The target is a glyoxalase/fosfomycin resistance/dioxygenase domain-containing protein from Mycobacteriaceae. The site is mainly a helical surface and the loop that follows it.

Target sequence: MLELSLFVRDVDESATFYRAIGVALFNDDHPGRPHVVDGHIGKTGAVLQLFPAGSRPITRVQLGFRVADVATIAAELTRLGIEYEIPGARRLRTRDPNGNRVHLTDVIS

Starting binder, a 119-residue nanobody: QVQLQESGGGLVQAGGSLRLSCAASERVSRLGNVGWYRQAPGKEREFVATIDASGNTLYADSVKGRFTISRDNAKNTVYLQMNSLKPEDTAVYYCAALLTRYGRMNPYWGQGTQVTVSS

Folding the sequences together gives this model.
Amino acid sequence: MLELSLFVRDVDESATFYRAIGVALFNDDHPGRPHVVDGHIGKTGAVLQLFPAGSRPITRVQLGFRVADVATIAAELTRLGIEYEIPGARRLRTRDPNGNRVHLTDVIS
Amino acid sequence: QVQLQESGGGLVQAGGSLRLSCAASERVSRLGNVGWYRQAPGKEREFVATIDASGNTLYADSVKGRFTISRDNAKNTVYLQMNSLKPEDTAVYYCAALLTRYGRMNPYWGQGTQVTVSS
Repeated sequence: MLELSLFVRDVDESATFYRAIGVALFNDDHPGRPHVVDGHIGKTGAVLQLFPAGSRPITRVQLGFRVADVATIAAELTRLGIEYEIPGARRLRTRDPNGNRVHLTDVIS
Repeated sequence: QVQLQESGGGLVQAGGSLRLSCAASERVSRLGNVGWYRQAPGKEREFVATIDASGNTLYADSVKGRFTISRDNAKNTVYLQMNSLKPEDTAVYYCAALLTRYGRMNPYWGQGTQVTVSS
């Protein structure tokens, strides 16, 4: 199983963003542990986890996601007040709440 | 207080054209990303087109080649040119935009404008 873990400034803020681009995220809280959300990315079973950074460095990364429909995501980003750019007809570019560049494509296969 | 104002809706014959406009009601509010959406009776709201601050565009498949979204930054206005209209384009059309005011960016929706295409 492939896993990607991000240390973020605010787990709920980041969860709102990644849900808006199509990641199904759920609370994975346990007594005595920090607030965490995680979920599967696409069909492959890969896991995205969002951890509070605390005193650790915020994860700095560029991410690319294959999504079902970039136009649907553009609509959702607008609803949430999140800025984006359109570098091509099937592409969307935005930033997560920690400033990480996120590229989206809905390539026709 | 701050509002988006849609205009340009109306009744038109199939095959006809309309141009919708979306503008902020106050001069100090600047348009960022702008999208057009529509809702027909008994249906869910659907995406039509969007334009980013640099003028790049996305369209729903159902309107590609017939509709054109554009912006005039000097007038702080976004347009939707709708050509070759079909009865299935009948809907209330809404613009939604990110507005920048005093350095802060917020989402706003217009109240909608009716477009009716007769066969």

Numbering runs sequentially along each chain, without an antibody scheme. The target presents helical residues V70, A71, A75, T78 and R79, loop residues G81 through I86 and A89, and strand residue L92. All structures and outcomes here are computed rather than measured, so real binding may differ. Each round modifies the best design so far, called the parent sequence.

## Round 1: D52K

Versus the parent sequence, the D52K variant is predicted to be the weaker binder. In CDR2, D52 lies against target E85 and I86 and hydrogen-bonds to the I86 backbone. With lysine, no reliable complex emerges. Although its charge complements E85, it may be too long for this close approach.

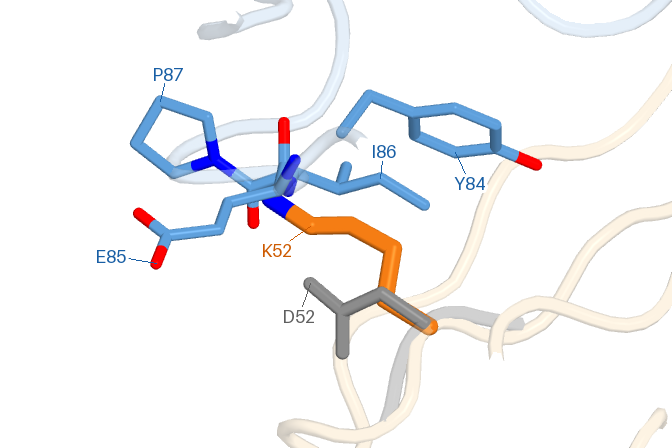
D52K on the parent's pose, with the old side chain gray, the new one orange and target Y84, E85, I86 and P87 blue. The close-ups each come from a single predicted structure, whose polar contacts are dashed; the text goes by what most predictions agree on, which may be fewer bonds.

## Round 2: I51W and N56M

The binder with I51W and N56M is expected to bind less avidly than the parent sequence. In CDR2, I51 has no consistent target contact, while N56 touches target I86 and hydrogen-bonds to its backbone. The variant's placement is uncertain. Losing the amide or adding tryptophan's bulk could be responsible.

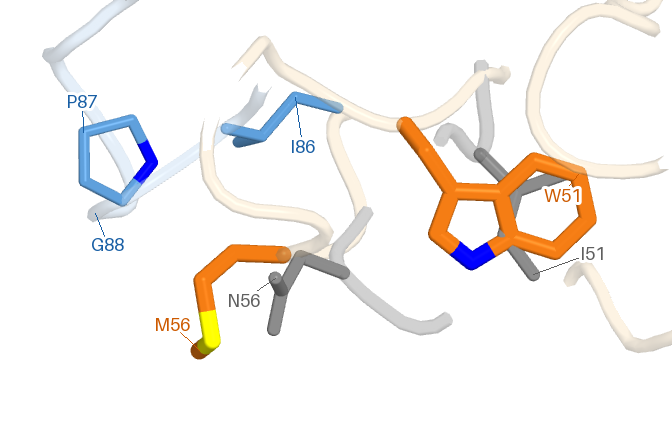
I51W and N56M on the parent's pose, near target I86, P87 and G88.

## Round 3: D52F and L98Y

Once D52F and L98Y are in the sequence, predicted affinity is lower. Phenylalanine cannot reproduce the aspartate's hydrogen bonding at target I86, and tyrosine enlarges a CDR3 residue that meets target G81 and E83. No clear binding arrangement is found, and either ring could be at fault.

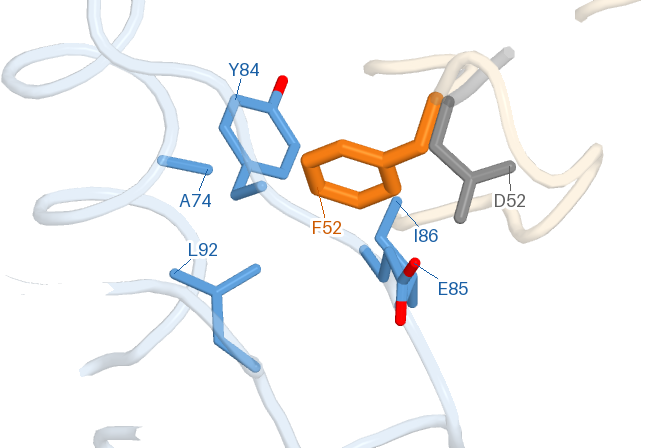
D52F on the parent's pose, among target Y84, E85, I86 and L92.

## Round 4: N33D

Against the parent sequence, N33D is modelled as the weaker binder. N33 in CDR1 rests on target Y84 and hydrogen-bonds to its backbone, whereas the variant has no dependable pose. Aspartate keeps the shape but lacks the amide's hydrogen-bond donor and brings negative charge near target E83, both plausible costs.

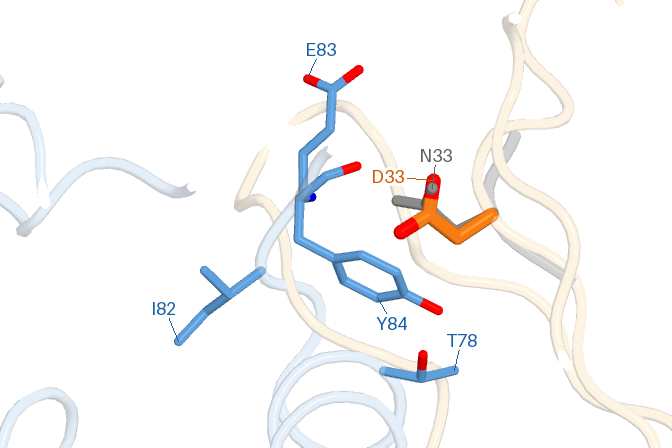
N33D on the parent's pose, beside target I82, E83 and Y84.

## Round 5: T50W

With T50W, the binder is expected to hold the target less tightly than the parent sequence. T50 in CDR2 hydrogen-bonds to target Y84. Tryptophan removes the hydroxyl and probably crowds that tyrosine, though the variant cannot be placed with confidence.

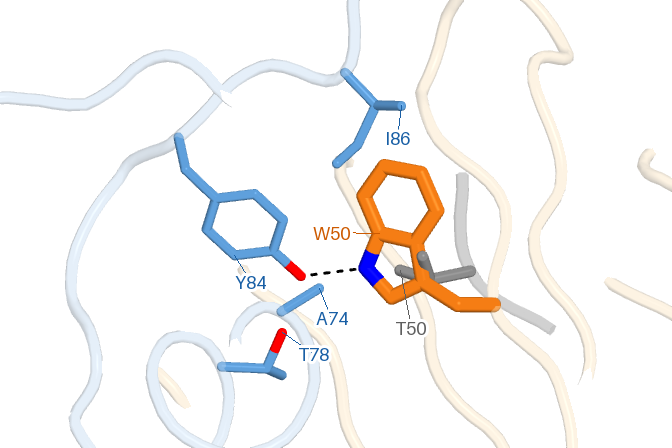
T50W with target A74, T78, Y84 and I86.

## Round 6: L58I

Once L58I is in place, computed affinity falls. L58 in CDR2 sits against a hydrophobic patch of target V70, I86 and L92. Isoleucine is just as large and also nonpolar, yet yields no reliable pose, suggesting that the position of the branch matters. The starting design remains the parent sequence.

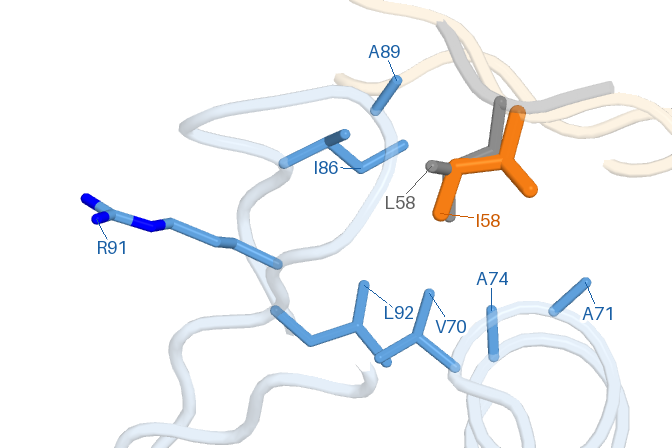
L58I facing target V70, A71, I86 and L92.

## Round 7: P107D

Versus the parent sequence, the P107D variant is predicted to be the stronger binder. In CDR3, proline contacts target G81, while aspartate meets target T78. Elsewhere, binder R30 gains a salt bridge to target E83. D107 makes no salt bridge itself, so the benefit may come indirectly from how the loops settle in this sequence. P107D is carried forward.

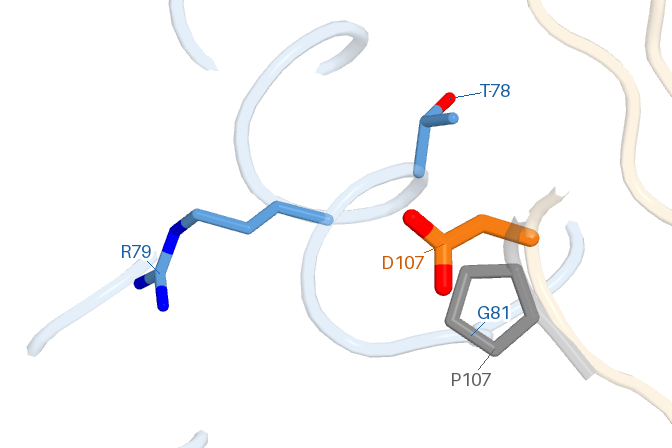
P107D beside target T78, R79 and G81.

## Round 8: G32S

The binder with G32S is expected to bind more avidly than the parent sequence. G32 in CDR1 only grazes target E83, but serine rests against it and forms a hydrogen bond. Binder D107 also gains contact with target R79, while binder R30 loses its salt bridge. A small donor beside the carboxylate seems to make this exchange worthwhile. G32S joins P107D in the parent sequence.

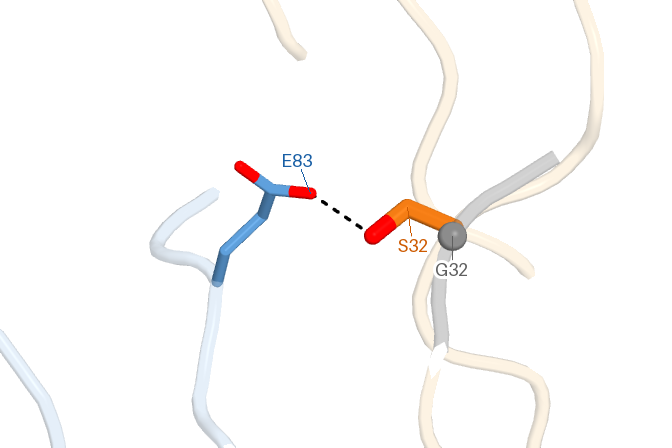
G32S next to target E83.

## Round 9: D52K and L58V

With D52K and L58V in the sequence, predicted affinity is far lower. In the parent sequence, D52 bonds to the backbone of target I86, and L58 covers target V70, A71 and I86. The variant has no trustworthy pose. D52K is already unfavorable alone, and the shorter valine may add a packing loss, but its share is unknown.

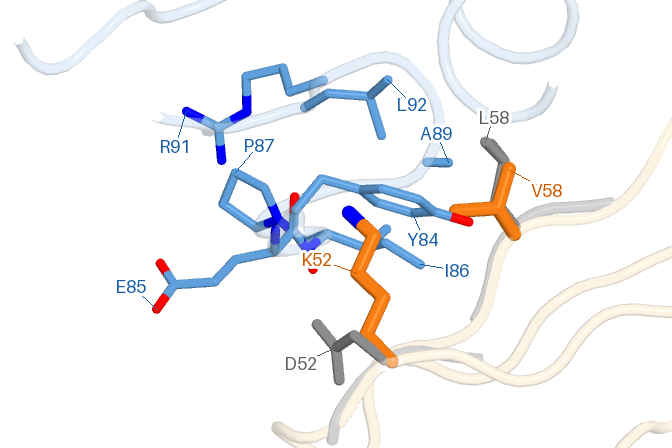
D52K and L58V on the parent's pose, near target E85, I86, A89 and L92.

## Round 10: N33V and M105S

Compared with the parent sequence, the variant with N33V and M105S is modelled as a much weaker binder. V33 still touches target Y84 but loses the backbone hydrogen bond. In CDR3, M105 lies against target E83, whereas serine only brushes G81 and E83.

Binder Y37 and T100 gain hydrogen bonds to target T78 and E83, respectively, while binder L98 loses target I82 and binder D107 loses T78 and R79. The new bonds apparently fail to offset the losses, which cannot be assigned to either change alone.

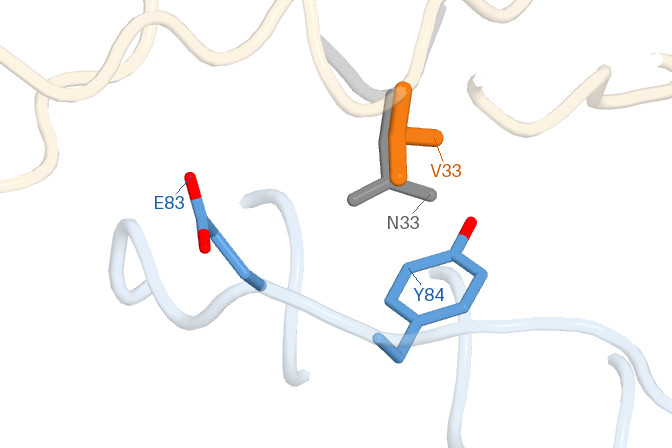
N33V beside target E83 and Y84.

## Round 11: T50W

The binder with T50W, now alongside S32 and D107, is expected to bind far less avidly than the parent sequence. T50 here both hydrogen-bonds to target Y84 and presses against it. Tryptophan again leaves the complex unresolved, supporting the inference that this spot suits a small polar residue.

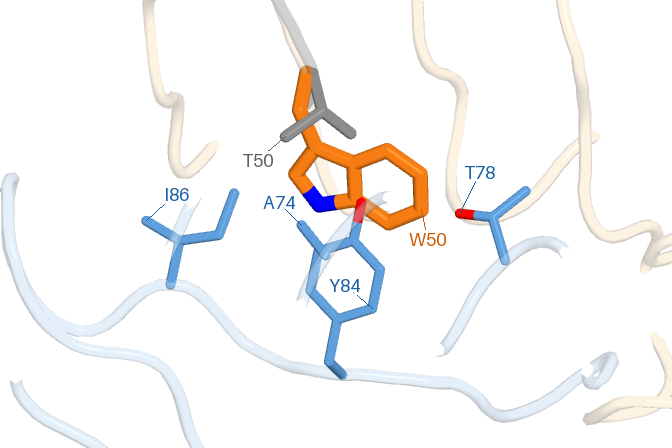
T50W on the parent's pose, among target A74, T78, Y84 and I86.

## Round 12: I51Y and M105H

Once I51Y and M105H are introduced, computed affinity drops sharply. Binder position 51 scarcely reaches target I86 with either residue. H105 gives up methionine's contact with target E83 and only skims G81, and binder D107 loses target T78. Binder Y37 gains a hydrogen bond to T78 and binder D61 a salt bridge to target R90. Poorer CDR3 packing may outweigh these gains, though tyrosine could also disturb CDR2.

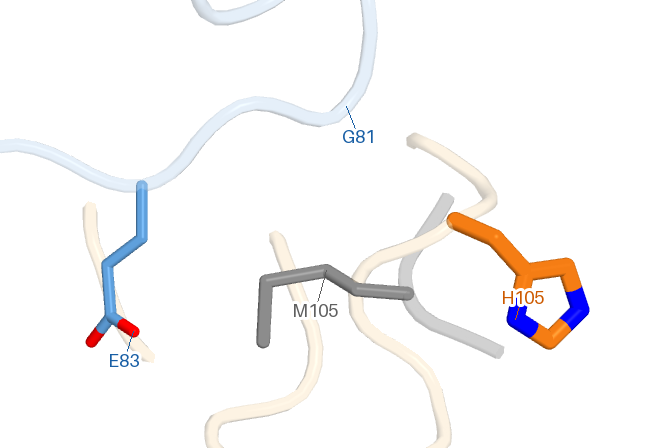
M105H near target G81 and E83.

## Round 13: L98R

Versus the parent sequence, L98R is predicted to be a far weaker binder. L98 now nestles among target T78, G81, I82 and E83, and arginine gives no convincing pose. Despite the nearby acid, a long charged side chain probably fits this enclosed space poorly.

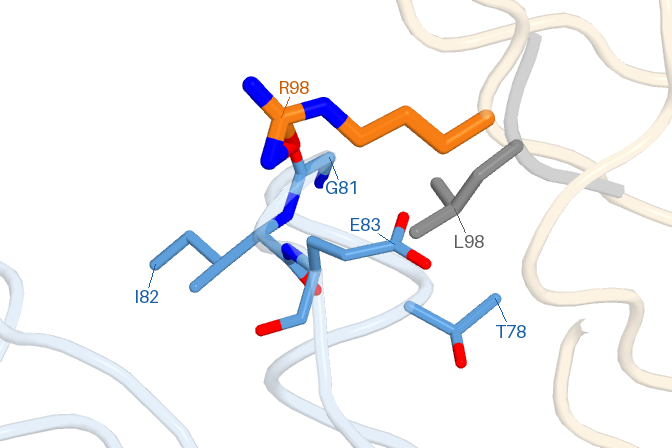
L98R with target T78, G81, I82 and E83.

## Round 14: M105N

The binder with M105N is expected to bind less avidly than the parent sequence. Asparagine keeps methionine's contact with target E83 and adds G81, and binder K64 no longer sits close to the like-charged target R90. These contacts do not explain the decline, although methionine's longer nonpolar chain may matter.

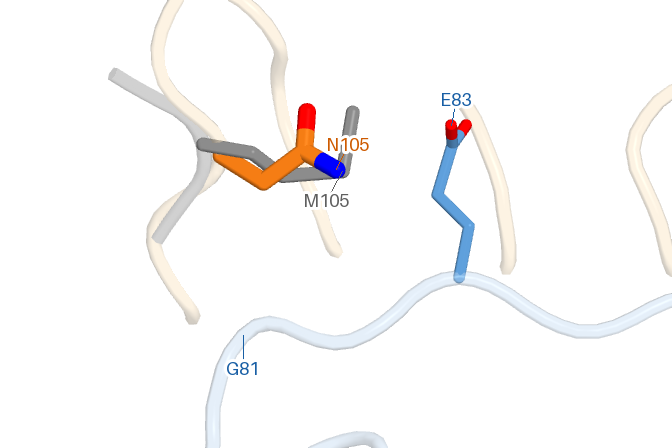
M105N beside target G81 and E83.

## Round 15: A53R and N106Q

Once A53R and N106Q are in the sequence, predicted affinity is higher. A53 in CDR2 has no stable target contact, whereas arginine forms a salt bridge with target E83. Position 106 in CDR3 only grazes target G81 before and after. The charge pair is the likelier cause, but neither change is tested alone. Both are carried forward.

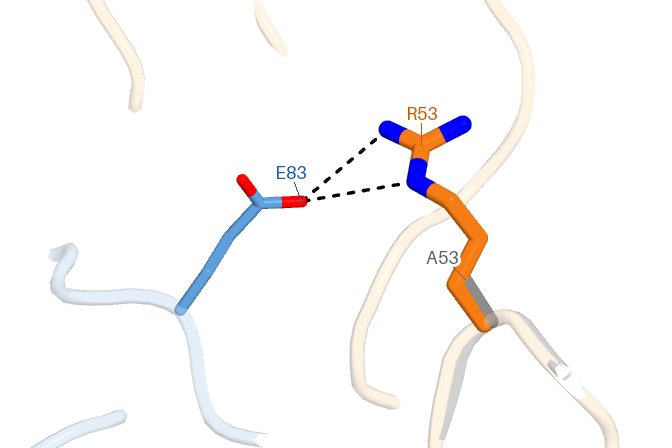
A53R with target E83.

## Round 16: L58F

Against the parent sequence, the L58F variant is modelled as a much weaker binder. L58 now contacts target V70, A71, I86 and A89. Phenylalanine produces no reliable complex, perhaps because its rigid ring does not fit. As with isoleucine, hydrophobicity alone seems insufficient.

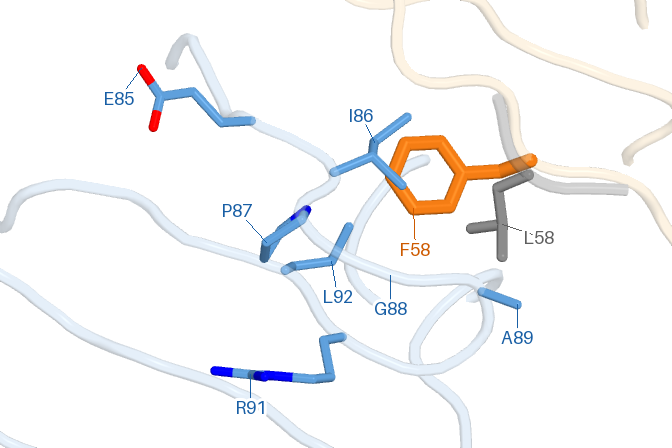
L58F on the parent's pose, near target I86, A89, R91 and L92.

## Round 17: L98H and M105K

With L98H and M105K, the binder is expected to bind far less avidly than the parent sequence. L98 meets target T78 and G81 through E83, and M105 meets E83. Both become more polar, and the variant's placement is uncertain. Lost nonpolar packing would fit the earlier single changes at each position.

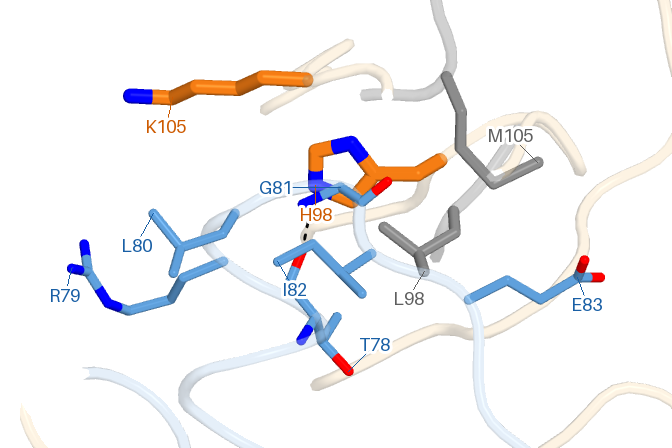
L98H and M105K facing target T78, G81, I82 and E83.

## Round 18: D107P

Once D107P restores the proline, predicted affinity is about unchanged. D107 rests against target T78 and R79, while proline only brushes these and G81. Aspartate's earlier advantage seems to depend on context, perhaps fading once binder S32 and R53 engage target E83. The parent sequence keeps D107.

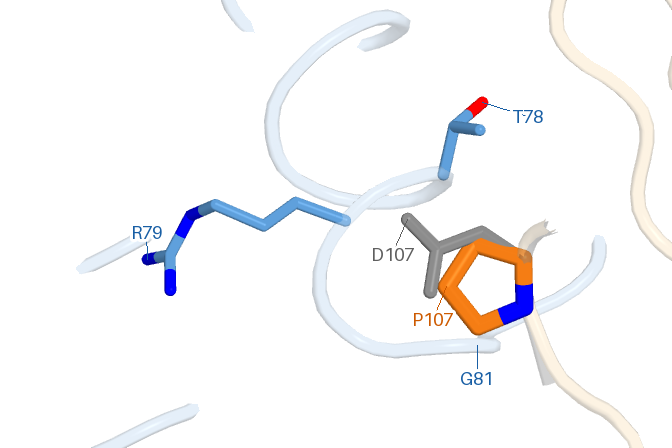
D107P beside target T78, R79 and G81.

## What the predictions favor

The best design carries G32S, A53R, N106Q and P107D. It is predicted to bind far better than the start, with a confidently modelled interface.

Final sequence: QVQLQESGGGLVQAGGSLRLSCAASERVSRLSNVGWYRQAPGKEREFVATIDRSGNTLYADSVKGRFTISRDNAKNTVYLQMNSLKPEDTAVYYCAALLTRYGRMQDYWGQGTQVTVSS

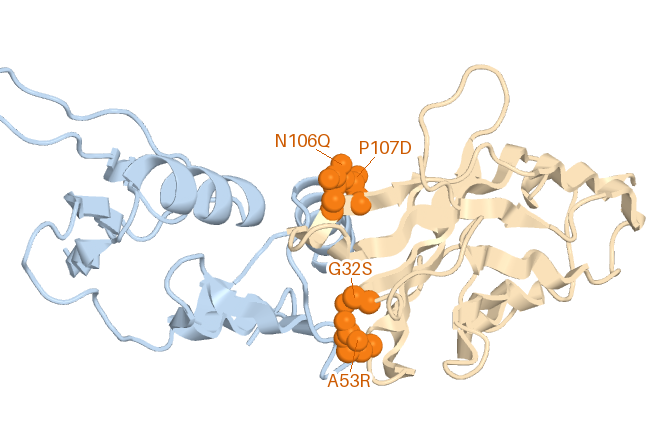
The final complex, with the target pale blue, the binder pale orange and side chains that differ from the start as orange spheres.

Along the target loop from E83 to I86, the predictions favor compact polar side chains. Binder N33 and D52 hydrogen-bond to the backbone, T50 bonds to target Y84, and N56 lies against target I86. Target E83 is best served by a small donor at binder position 32 and probably a long cation at 53.

Around these bonds, they favor nonpolar residues of a particular shape: leucine at 58 on the patch around target V70 and I86, leucine at 98 where the helix meets the loop, and methionine at 105 against E83. Framework Y37 and F47 cover target A75 and A71 but are never varied. Position 107 accepts aspartate or proline in the final background.

The predictions argue against tryptophan at 50, aspartate at 33, reshaping L58 and polar replacements for M105. They also disfavor lysine at 52 and arginine at 98, despite the acids nearby. Positive charge appears to suit this target where it adds a contact without displacing an existing hydrogen bond or a well-fitted side chain.